# Trial by trial: a minibinder on an SRPBCC family protein

The target is an SRPBCC family protein from Cyanophyceae.

Target sequence: MIFEQGIEINASATVVERCFTDLELMQLWLNPVLRCEPIGQWSTAIGGRSRFTIQIPLLKPSLKSVVVERSPGLVVWQFKGFFQGQDRWECRPLKEGTYLLNRFEFTVPNPIVQWGFQTFAARWTSADMQAQLRRLKQVAEREYINSGLHN

Starting binder, the first working design: MSVIEELVRAKERYPDDERFSALGFRFFYVFGQFMFYVVSGSADEEVIEELMEELRELLEELREALEEIESQ

Backbone model:
């Protein structure tokens, strides 16, 4: 399954990139039940590892991720576990501001569970990912104003 | 109306409300686990009952959140 979403942000590409490479900032726009923790030192260089945990009482399932592609304005994480795939975040500078692209691609190994997700959860997922991008936009624009760079 | 339809409609109507983001993540994970146990034949009655109770609790939380936001 592939989810692709984009949003225009009134902040520099550097500030936008910080929003998905700085753990503290990421916590401000991630889904409220997700926790991201580094495995070892936090890094978005290739090979940087982290764990995403879903904060469901008693269950607390987690996925491991690793950075597989990195360049200015671009990070791609690969994740494995109960489901697997890639999460791509890319900034494209505009004349004024930045266009942020997110591509989330994943598969669930069990084909019946994957069919159930595609049938019942895709609309919710699409809406939540758009809401996530709107939260990131708010964080980035606030950081940009607070930095004094928007002048 | 099914629980899934109520959840999706709530999310579509109030897409930026964090309550429906949190509820949706919890619901679809628990629902996926339920489907996995049913399909795989690993159906321990106690596990299935616990998953169904969690789904019922999530529905109650969903309806409470909807009532709260729609009373504003």
């Amino acid at each position: 399954m592939i989810f692709e979403q984009g949003i225009e942000i009134n902040a520099s590409a550097t500030v936008v990139e910080r929003c998905f490479t700085d753990l503290e900032l990421m916590q401000l726009w991630l889904n409220p039940v997700l926790r991201c923790e580094p495995i070892g030192q936090w890094s978005t260089a290739i090979g940087g590892r982290s764990r995403f945990t879903i904060q469901i009482p008693l269950l607390k399932p987690s996925l491991k991720s690793v950075v597989v592609e990195r360049s200015p304005g671009l990070v791609v994480w690969q994740f494995k576990g109960f489901f697997q795939g890639q999460d791509r975040w890319e900034c494209r500078p505009l004349k004024e501001g930045t266009y942020l692209l997110n591509r989330f691609e994943f598969t669930v190994p069990n084909p019946i569970v994957q069919w159930g997700f595609q049938t019942f959860a895709a609309r919710w997922t699409s809406a939540d990912m758009q809401a996530q991008l709107r939260r990131l936009k708010q964080v980035a624009e606030r950081e940009y104003i607070n930095s004094g760079l928007h002048n | 109306m099914s629980v899934i339809e109520e959840l999706v409609r709530a999310k579509e109507r109030y897409p930026d409300d964090e309550r429906f983001s949190a509820l949706g993540f919890r619901f679809f994970y628990v629902f996926g686990q339920f489907m996995f146990y049913v399909v795989s034949g690993s159906a321990d009655e106690e596990v299935i009952e616990e998953l169904m109770e969690e789904l019922r609790e999530l529905l109650e939380e969903l309806r409470e959140a909807l009532e709260e936001i729609e009373s504003q």

Every structure and every binding effect described here was computed; none was measured.

## 1. p.Pro15Leu + p.Asp16Lys + p.Phe20Val

If p.Pro15Leu + p.Asp16Lys + p.Phe20Val were made, the binder was predicted to bind the target far worse, so the working design stayed as it was. Pro15 and Asp16 sit in the binder's loop between helices 1 and 2, and Phe20 lies early in helix 2. Before the swaps, Asp16 formed a salt bridge with the target's Arg134, Pro15 lightly touched Ala131 and Arg134, and the backbone of Phe20 hydrogen-bonded to Trp124. The model found no dependable placement for the variant. A likely contributor is charge: Lys16 would bring a positive side chain towards the positive Arg134. The three swaps were not separated.

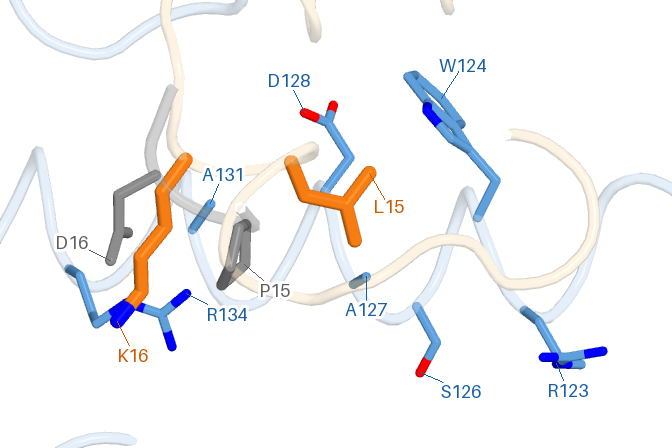
Binder swaps p.Pro15Leu and p.Asp16Lys laid onto the earlier design's pose, with old side chains in gray, new ones in orange and target residues, including Arg134 and Ala131, in blue. These views use one predicted model apiece and draw its polar contacts as dashes; some don't hold up in repeat predictions, and the text doesn't count them.

## 2. p.Leu7Lys + p.Phe25His + p.Phe28Arg

Computed for p.Leu7Lys + p.Phe25His + p.Phe28Arg: far weaker binding to the target. None of the three was kept. In the working design, Phe28 on helix 2 packed against the target's Phe120, Ala121 and Trp124, while Phe25, also on helix 2, covered Asn31, Val33, Leu34, Ile54 and Trp124. Leu7, on helix 1, made only slight contact with Trp124. Again the variant had no reliable pose. Placing charged Lys7 and Arg28 beside a largely hydrophobic surface probably cost more than it returned, though the share of each swap is unknown.

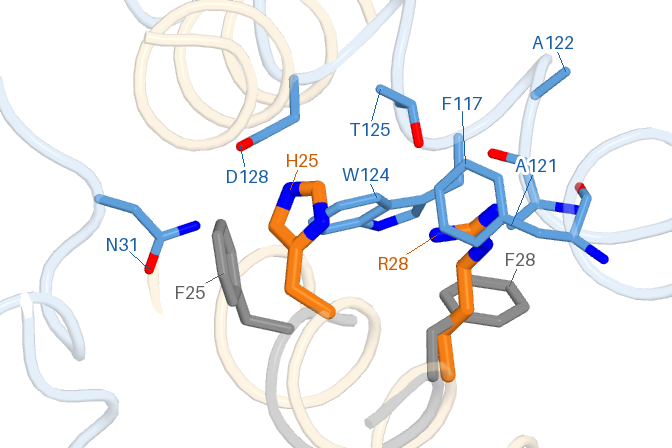
Binder swaps p.Phe25His and p.Phe28Arg laid onto the earlier design's pose, near the target's Asn31, Ala121 and Trp124.

## 3. p.Glu12Trp + p.Gln33Phe + p.Val39Gln

In terms of binding the target, p.Glu12Trp + p.Gln33Phe + p.Val39Gln presumably made the binder far inferior to the working design, which was retained. On helix 1, Glu12 had paired with the target's Arg123; Trp12 gave up that salt bridge and lay against Ala127 and Gln130 instead. On helix 2, Phe33 gained packing on Leu59, Pro61 and Phe82, where Gln33 had only grazed Phe82. Gln39 kept Val39's contact with Ile112. Elsewhere, the backbone hydrogen bond from Phe20 to Trp124 disappeared. Losing the charge pair at Arg123 may have hurt, but the combined result does not prove it.

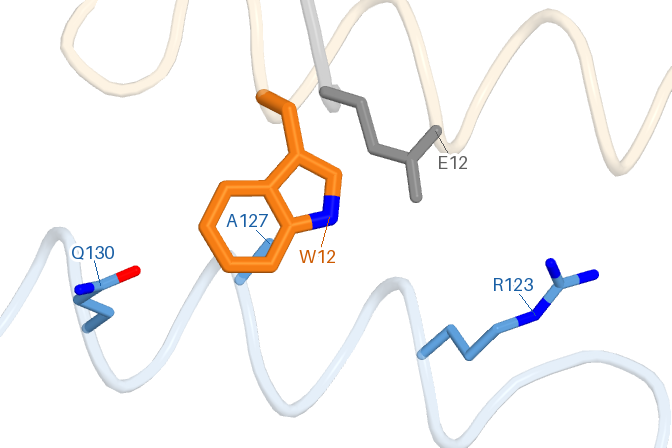
Binder swap p.Glu12Trp beside the target's Arg123, Ala127 and Gln130.

## 4. p.Glu12Asp + p.Asp16Arg + p.Glu54Asp

Scoring of p.Glu12Asp + p.Asp16Arg + p.Glu54Asp against the target placed the predicted binding far below the working design, and the swaps were dropped. Glu12 and Asp16 had formed salt bridges with the target's Arg123 and Arg134, respectively. Glu54, on helix 3, had only a marginal contact with Ile56. No trustworthy pose emerged for the variant. The swaps at 12 and 54 preserved negative charge, whereas Arg16 reversed it opposite Arg134, so repulsion there is a reasonable suspicion rather than an isolated cause.

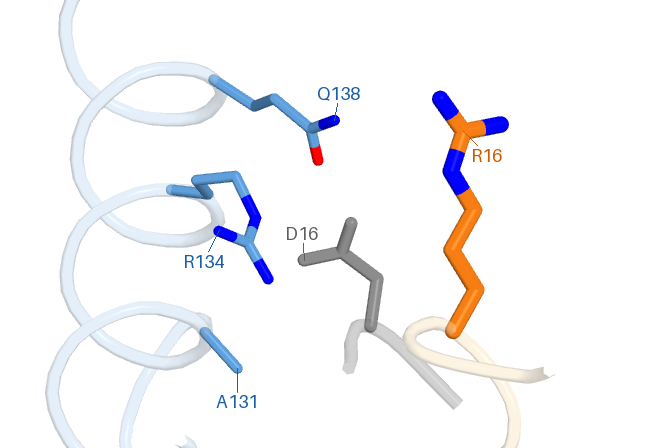
Binder swap p.Asp16Arg near the target's Ala131, Arg134 and Gln138.

## 5. p.Ala22Arg + p.Phe25Thr + p.Gly32Phe

The thing to know about p.Ala22Arg + p.Phe25Thr + p.Gly32Phe is that it was predicted to strengthen the interaction with the target. All three swaps, on helix 2, were carried into the working design. Arg22 packed on the target's Val33, which Ala22 had met only lightly. Thr25 gave up much of Phe25's broad packing but kept Val33 and hydrogen-bonded to Asn31. Phe32 packed on Phe117, whereas Gly32 had made only slight contact with Val113. Phe20 now packed on Trp124 in place of its backbone hydrogen bond, and Ser21 lost its hydrogen bonds to Asn31 and Asp128. The new aromatic surface at position 32 may have helped offset those losses.

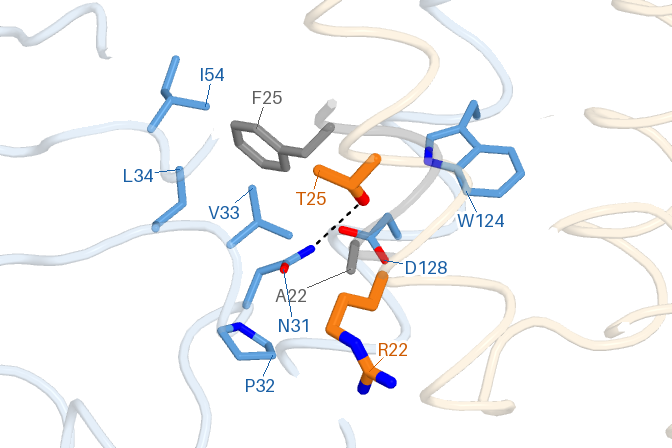
Binder swaps p.Phe25Thr and p.Ala22Arg around the target's Asn31, Pro32, Val33 and Trp124.

## 6. p.Phe28Trp + p.Phe32Ile + p.Leu51Arg

Per the model, binding after p.Phe28Trp + p.Phe32Ile + p.Leu51Arg, relative to the working design, moved sharply downward. The swaps were not adopted. Trp28 held Phe28's contacts with the target's Ala121 and Trp124 and added Phe120. Ile32 retained Phe117 and also reached Phe82, Phe83 and Val113. On helix 3, Arg51 found no lasting partner, where Leu51 had brushed Leu58, and Gln33 lost its packing on Leu59. The contacts at 28 and 32 actually grew, so they do not explain so large a predicted drop.

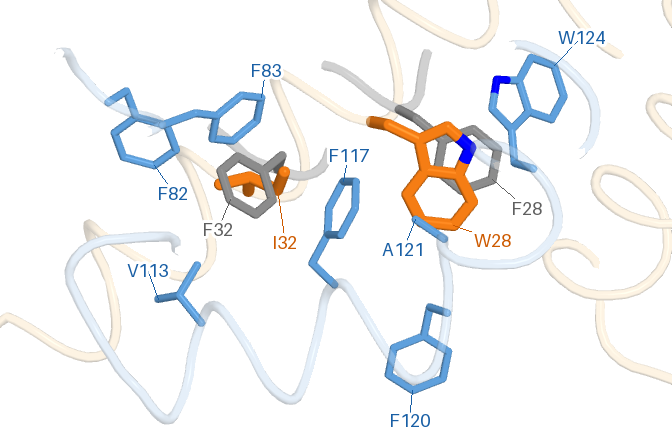
Binder swaps p.Phe32Ile and p.Phe28Trp near the target's Phe82, Phe117, Phe120 and Trp124.

## 7. p.Glu12Tyr + p.Phe20Glu + p.Ser21Tyr

If p.Glu12Tyr + p.Phe20Glu + p.Ser21Tyr were made, the binder would, by prediction, bind the target far worse; the working design was unchanged. Glu12 had been paired with the target's Arg123, Phe20 had packed on Trp124, and Ser21 had lightly met Trp124 and Asp128. The variant could not be placed with any assurance. Tyr12 cannot replace Glu12's negative charge, which plausibly removed a useful attraction to Arg123, but the other two swaps may matter as much.

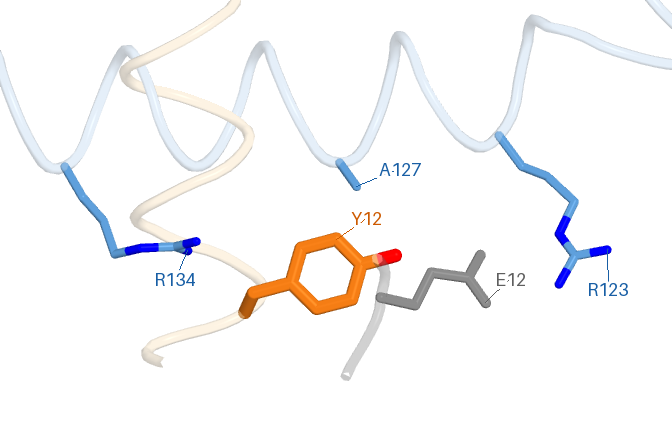
Binder swap p.Glu12Tyr laid onto the earlier design's pose, near the target's Arg123, Ala127 and Arg134.

## 8. p.Tyr29Ala + p.Gln33Phe

Computed for p.Tyr29Ala + p.Gln33Phe: tighter binding to the target. Both swaps joined the working design. On helix 2, Tyr29 had packed on the target's Leu34 and Ile54; the much smaller Ala29 made only faint contact with Ile54 and Ile56. Phe33, by contrast, kept Gln33's contact with Leu59 and extended it to Pro61 and Phe82. Glu54 on helix 3 also came to rest against Pro57. Replacing a polar side chain with an aromatic one suits that hydrophobic patch and may account for part of the gain, although the pair was never split.

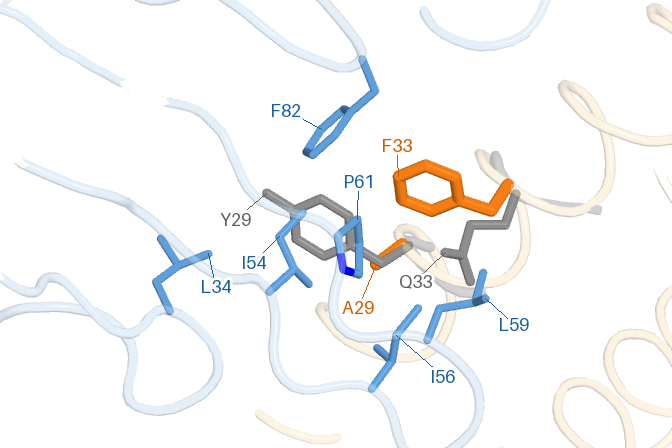
Binder swaps p.Gln33Phe and p.Tyr29Ala around the target's Ile54, Leu59, Pro61 and Phe82.

## 9. p.Val8Tyr + p.Phe28Met + p.Glu50Tyr

In terms of binding the target, p.Val8Tyr + p.Phe28Met + p.Glu50Tyr presumably made the binder inferior to the working design, which went forward without them. Tyr8, on helix 1, added packing on the target's Trp124 to Val8's contact with Arg123, and its side chain hydrogen-bonded to the backbone of Phe120 and Trp124. Met28 kept Ala121 and Trp124. Tyr50, on helix 3, stayed on Leu58 and gained a hydrogen bond to the backbone of Pro57. Meanwhile, Glu5 lost its salt bridge with Arg123, and Lys11 lost packing on Ala127 and Asp128. The loss of the Glu5 charge pair may have outweighed the new contacts.

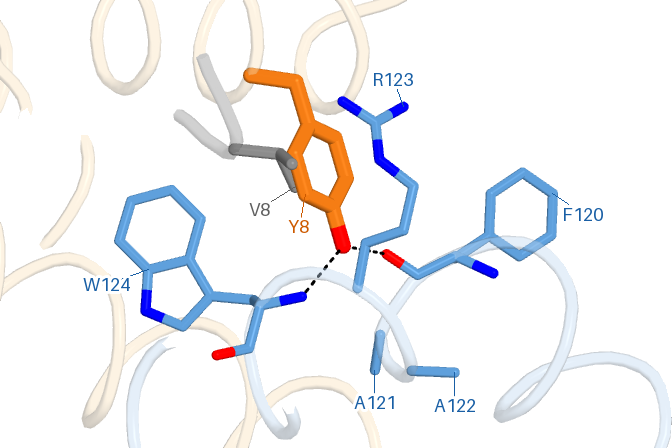
Binder swap p.Val8Tyr near the target's Phe120, Arg123 and Trp124.

## 10. p.Phe28Glu + p.Glu50Tyr

Scoring of p.Phe28Glu + p.Glu50Tyr against the target placed the predicted binding far below the working design, so neither swap was accepted. Phe28 had packed on the target's Ala121 and Trp124, and Glu50 on Leu58. With both changed, the model settled on no credible pose. Glu28 would set a negative charge against the hydrophobic surface that Phe28 had covered, a probable penalty, though Tyr50 was changed at the same time.

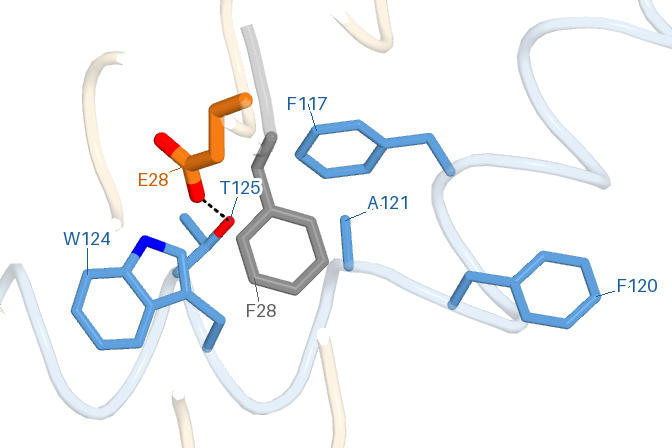
Binder swap p.Phe28Glu beside the target's Phe117, Phe120, Ala121 and Trp124.

## 11. p.Arg26Gln + p.Phe31Leu + p.Phe36Glu

The thing to know about p.Arg26Gln + p.Phe31Leu + p.Phe36Glu is that it was predicted to strengthen the interaction with the target. All three helix 2 swaps were carried forward. Gln26 reproduced Arg26's contacts: packing on the target's Val33 and Ile56, and a side-chain hydrogen bond to the backbone of Gln55. Leu31 lost Phe31's packing on Phe120. Glu36 packed on Val113, which Phe36 had scarcely met, and Ala29 settled onto Ile54. These modest changes do not clearly explain the predicted gain.

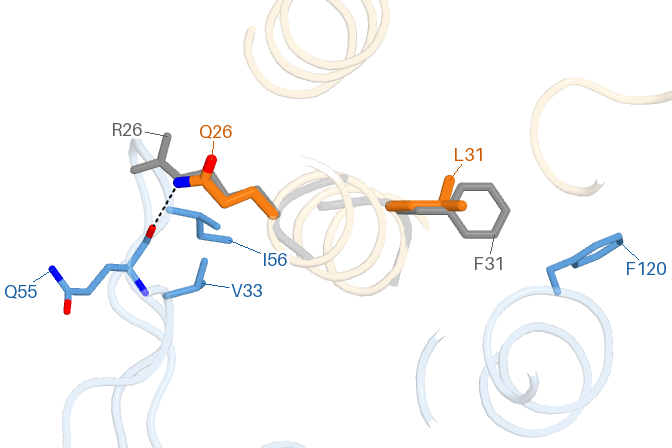
Binder swaps p.Arg26Gln and p.Phe31Leu near the target's Val33, Gln55, Ile56 and Phe120.

## 12. p.Leu7Ala + p.Arg22Val + p.Glu54Asp

Per the model, binding after p.Leu7Ala + p.Arg22Val + p.Glu54Asp, relative to the working design, moved neither up nor down to any meaningful degree. The working design was left alone. Val22 kept Arg22's packing on the target's Pro32 and Val33, and Ala7 retained Leu7's slight contact with Trp124. Asp54 held Pro57 less firmly than Glu54 had. Ile4 lost Phe120, while Pro15 gained packing on Arg134 and the backbone of Ser21 hydrogen-bonded to Asn31. Val22 evidently offered enough nonpolar surface to preserve the contacts at its own position.

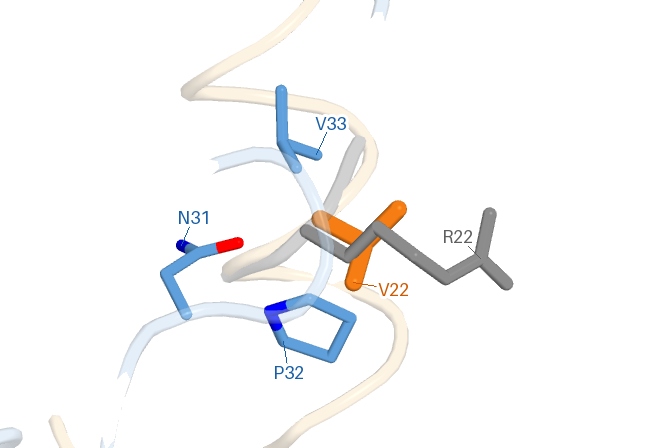
Binder swap p.Arg22Val beside the target's Asn31, Pro32 and Val33.

## 13. p.Arg22Asn + p.Glu36Leu + p.Tyr37Phe

If p.Arg22Asn + p.Glu36Leu + p.Tyr37Phe were made, the binder was predicted to bind the target about equally well, and the swaps were not carried on. Asn22 kept the target's Pro32 but lost Val33. Leu36 still packed on Val113, and Phe37 still packed on Leu59, so neither Glu36's charge nor Tyr37's hydroxyl was needed for those contacts. Phe32 lost Phe83 and Phe117, and Ala29 lost Ile54, yet the predicted binding hardly shifted; the contacts do not show why.

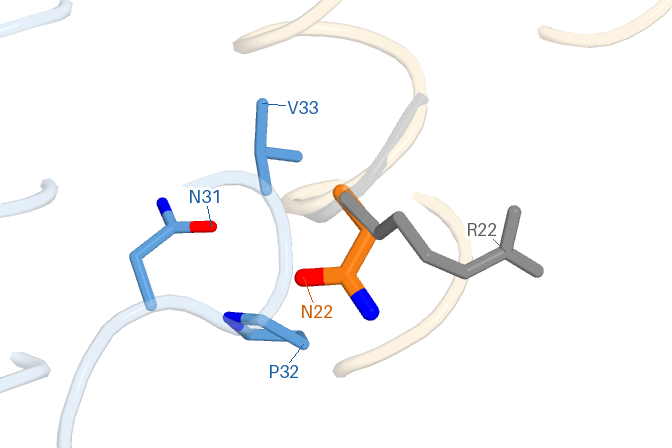
Binder swap p.Arg22Asn beside the target's Asn31, Pro32 and Val33.

## 14. p.Phe20Lys + p.Phe28Val + p.Tyr37Asp

Computed for p.Phe20Lys + p.Phe28Val + p.Tyr37Asp: far weaker binding to the target. The working design was kept. Val28 still packed on the target's Ala121 and Trp124. Lys20, however, lost Phe20's hold on Trp124, and Asp37 lost Tyr37's contact with Leu59. Glu5 no longer paired with Arg123, and Phe32 no longer packed on Phe117. Exchanging two aromatic side chains for charged ones probably weakened the hydrophobic contacts, but the trial cannot rank the three swaps.

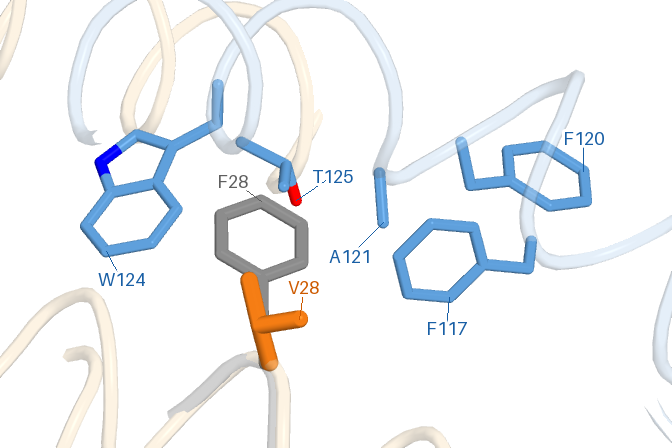
Binder swap p.Phe28Val near the target's Phe117, Phe120, Ala121 and Trp124.

## 15. p.Lys11Met + p.Phe32Lys + p.Leu51Ile

In terms of binding the target, p.Lys11Met + p.Phe32Lys + p.Leu51Ile presumably made the binder far inferior to the working design, and all three were set aside. On helix 1, Met11 preserved Lys11's packing on the target's Trp124, Ala127 and Asp128 but not its salt bridge with Asp128. Lys32 kept Phe82, Phe83, Val108 and Phe117, lost Val113, and formed a side-chain hydrogen bond to the backbone of Phe82. Ile51 lost Leu51's slight contacts. A charged Lys32 among so many hydrophobic residues is a plausible liability, with the lost salt bridge at 11 an equally open possibility.

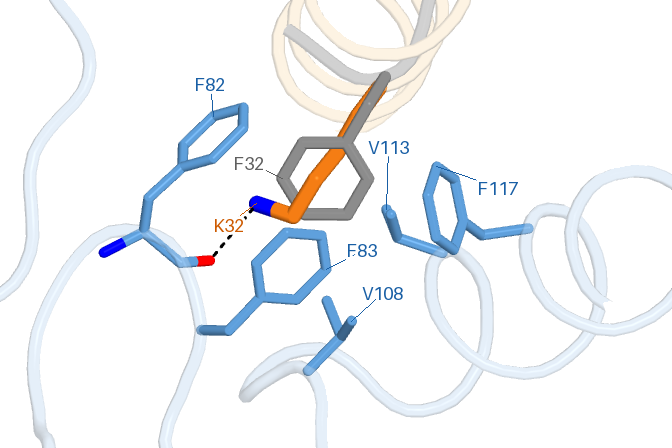
Binder swap p.Phe32Lys among the target's Phe82, Phe83, Val108, Val113 and Phe117.

## 16. p.Ile4Val + p.Phe28Tyr + p.Glu50Val

Scoring of p.Ile4Val + p.Phe28Tyr + p.Glu50Val against the target placed the predicted binding below the working design, which therefore remained in place. Val4, on helix 1, still packed on the target's Phe120. Tyr28 kept Ala121 and Trp124 and added Phe120, and Val50 stayed on Leu58. Every original contact at the three positions survived, so the contacts offer no explanation for the predicted loss.

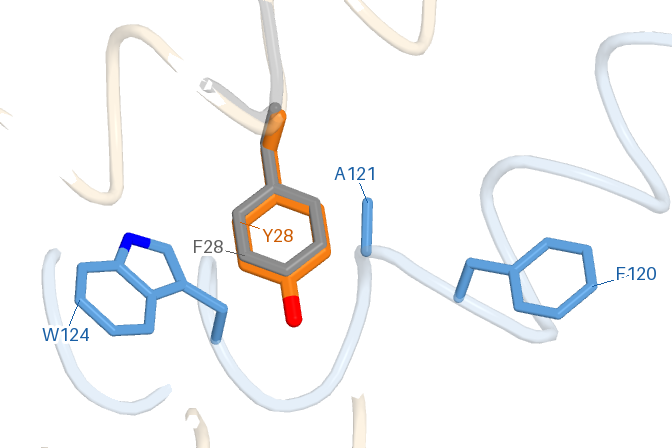
Binder swap p.Phe28Tyr beside the target's Phe120, Ala121 and Trp124.

## 17. p.Leu7Phe + p.Arg22Gln + p.Tyr37Gln

The thing to know about p.Leu7Phe + p.Arg22Gln + p.Tyr37Gln is that it was predicted to leave the interaction with the target essentially alone. The swaps were not taken up. Phe7 touched the target's Trp124 as lightly as Leu7 had, and Gln22 kept Pro32 and Val33. Gln37 lost Leu59, Glu5 lost its salt bridge with Arg123, and Glu36 lost Val113, while Pro15 gained Arg134. Why those losses carried so little predicted cost is not evident from the contacts.

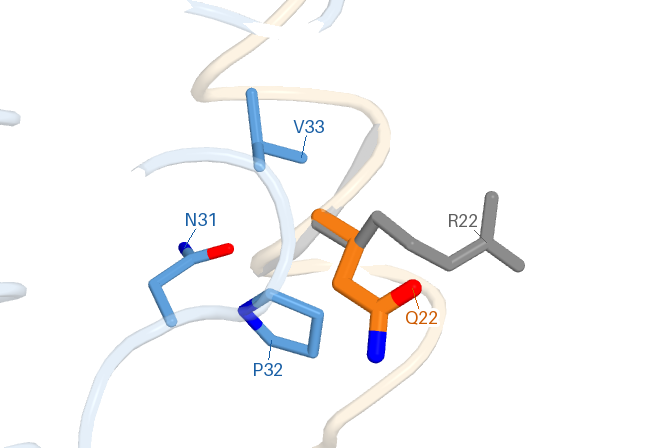
Binder swap p.Arg22Gln beside the target's Asn31, Pro32 and Val33.

## The final design

The best design overall was the one formed in trial 11, which combined the swaps carried forward from trials 5, 8 and 11. It was predicted to bind far better than the starting design.

Final binder sequence: MSVIEELVRAKERYPDDERFSRLGTQFFAVLFFFMEYVVSGSADEEVIEELMEELRELLEELREALEEIESQ

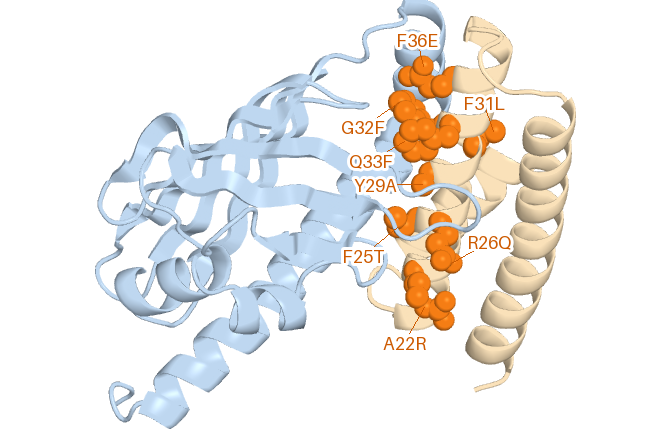
The whole final complex, with the target in pale blue, the binder in pale orange and the side chains that differ from the start shown as orange spheres.

## What this target wants from a binder

The predictions favor a helix 2 with a hydrophobic, largely aromatic face. Phe20 packs on the target's Trp124, Phe28 on Ala121 and Trp124, Phe32 on the pocket formed by Phe82, Phe83, Val108, Val113 and Phe117, and Phe33 on Leu59, Pro61 and Phe82. Every replacement tried at 20 or 28 came in a losing trial, as did both replacements of Phe32. At 28, even Trp and Tyr, which added contacts, fared no better, so contact count alone is a poor guide. Phe33 appeared in both a losing and a winning combination, so its benefit may depend on its companions.

Around that face, the predictions favor charges that complement the target: Glu5 and Glu12 towards Arg123, Asp16 towards Arg134, and Lys11 towards Asp128. Positive charge at 16 came with large predicted losses both times. All three replacements of Glu12 did too, including Asp, so charge may not be its only requirement. The evidence for Glu5 is mixed, since its salt bridge was also lost in a trial that came out level.

Some positions look forgiving. Arg, Val, Asn and Gln at 22 all kept contact with Pro32 at similar predicted strength. Position 36 accepted Glu or Leu, and position 37 accepted Tyr, Phe or Gln, while Asp37 appeared only in a losing combination. Thr25 fits beside Asn31 and Val33, and Ala29 is enough near Ile54.

What to avoid, above all, is a charged side chain at 20, 28 or 32, or a positive one facing Arg134. Because every trial combined swaps, these remain patterns across combinations, not proven effects of single residues.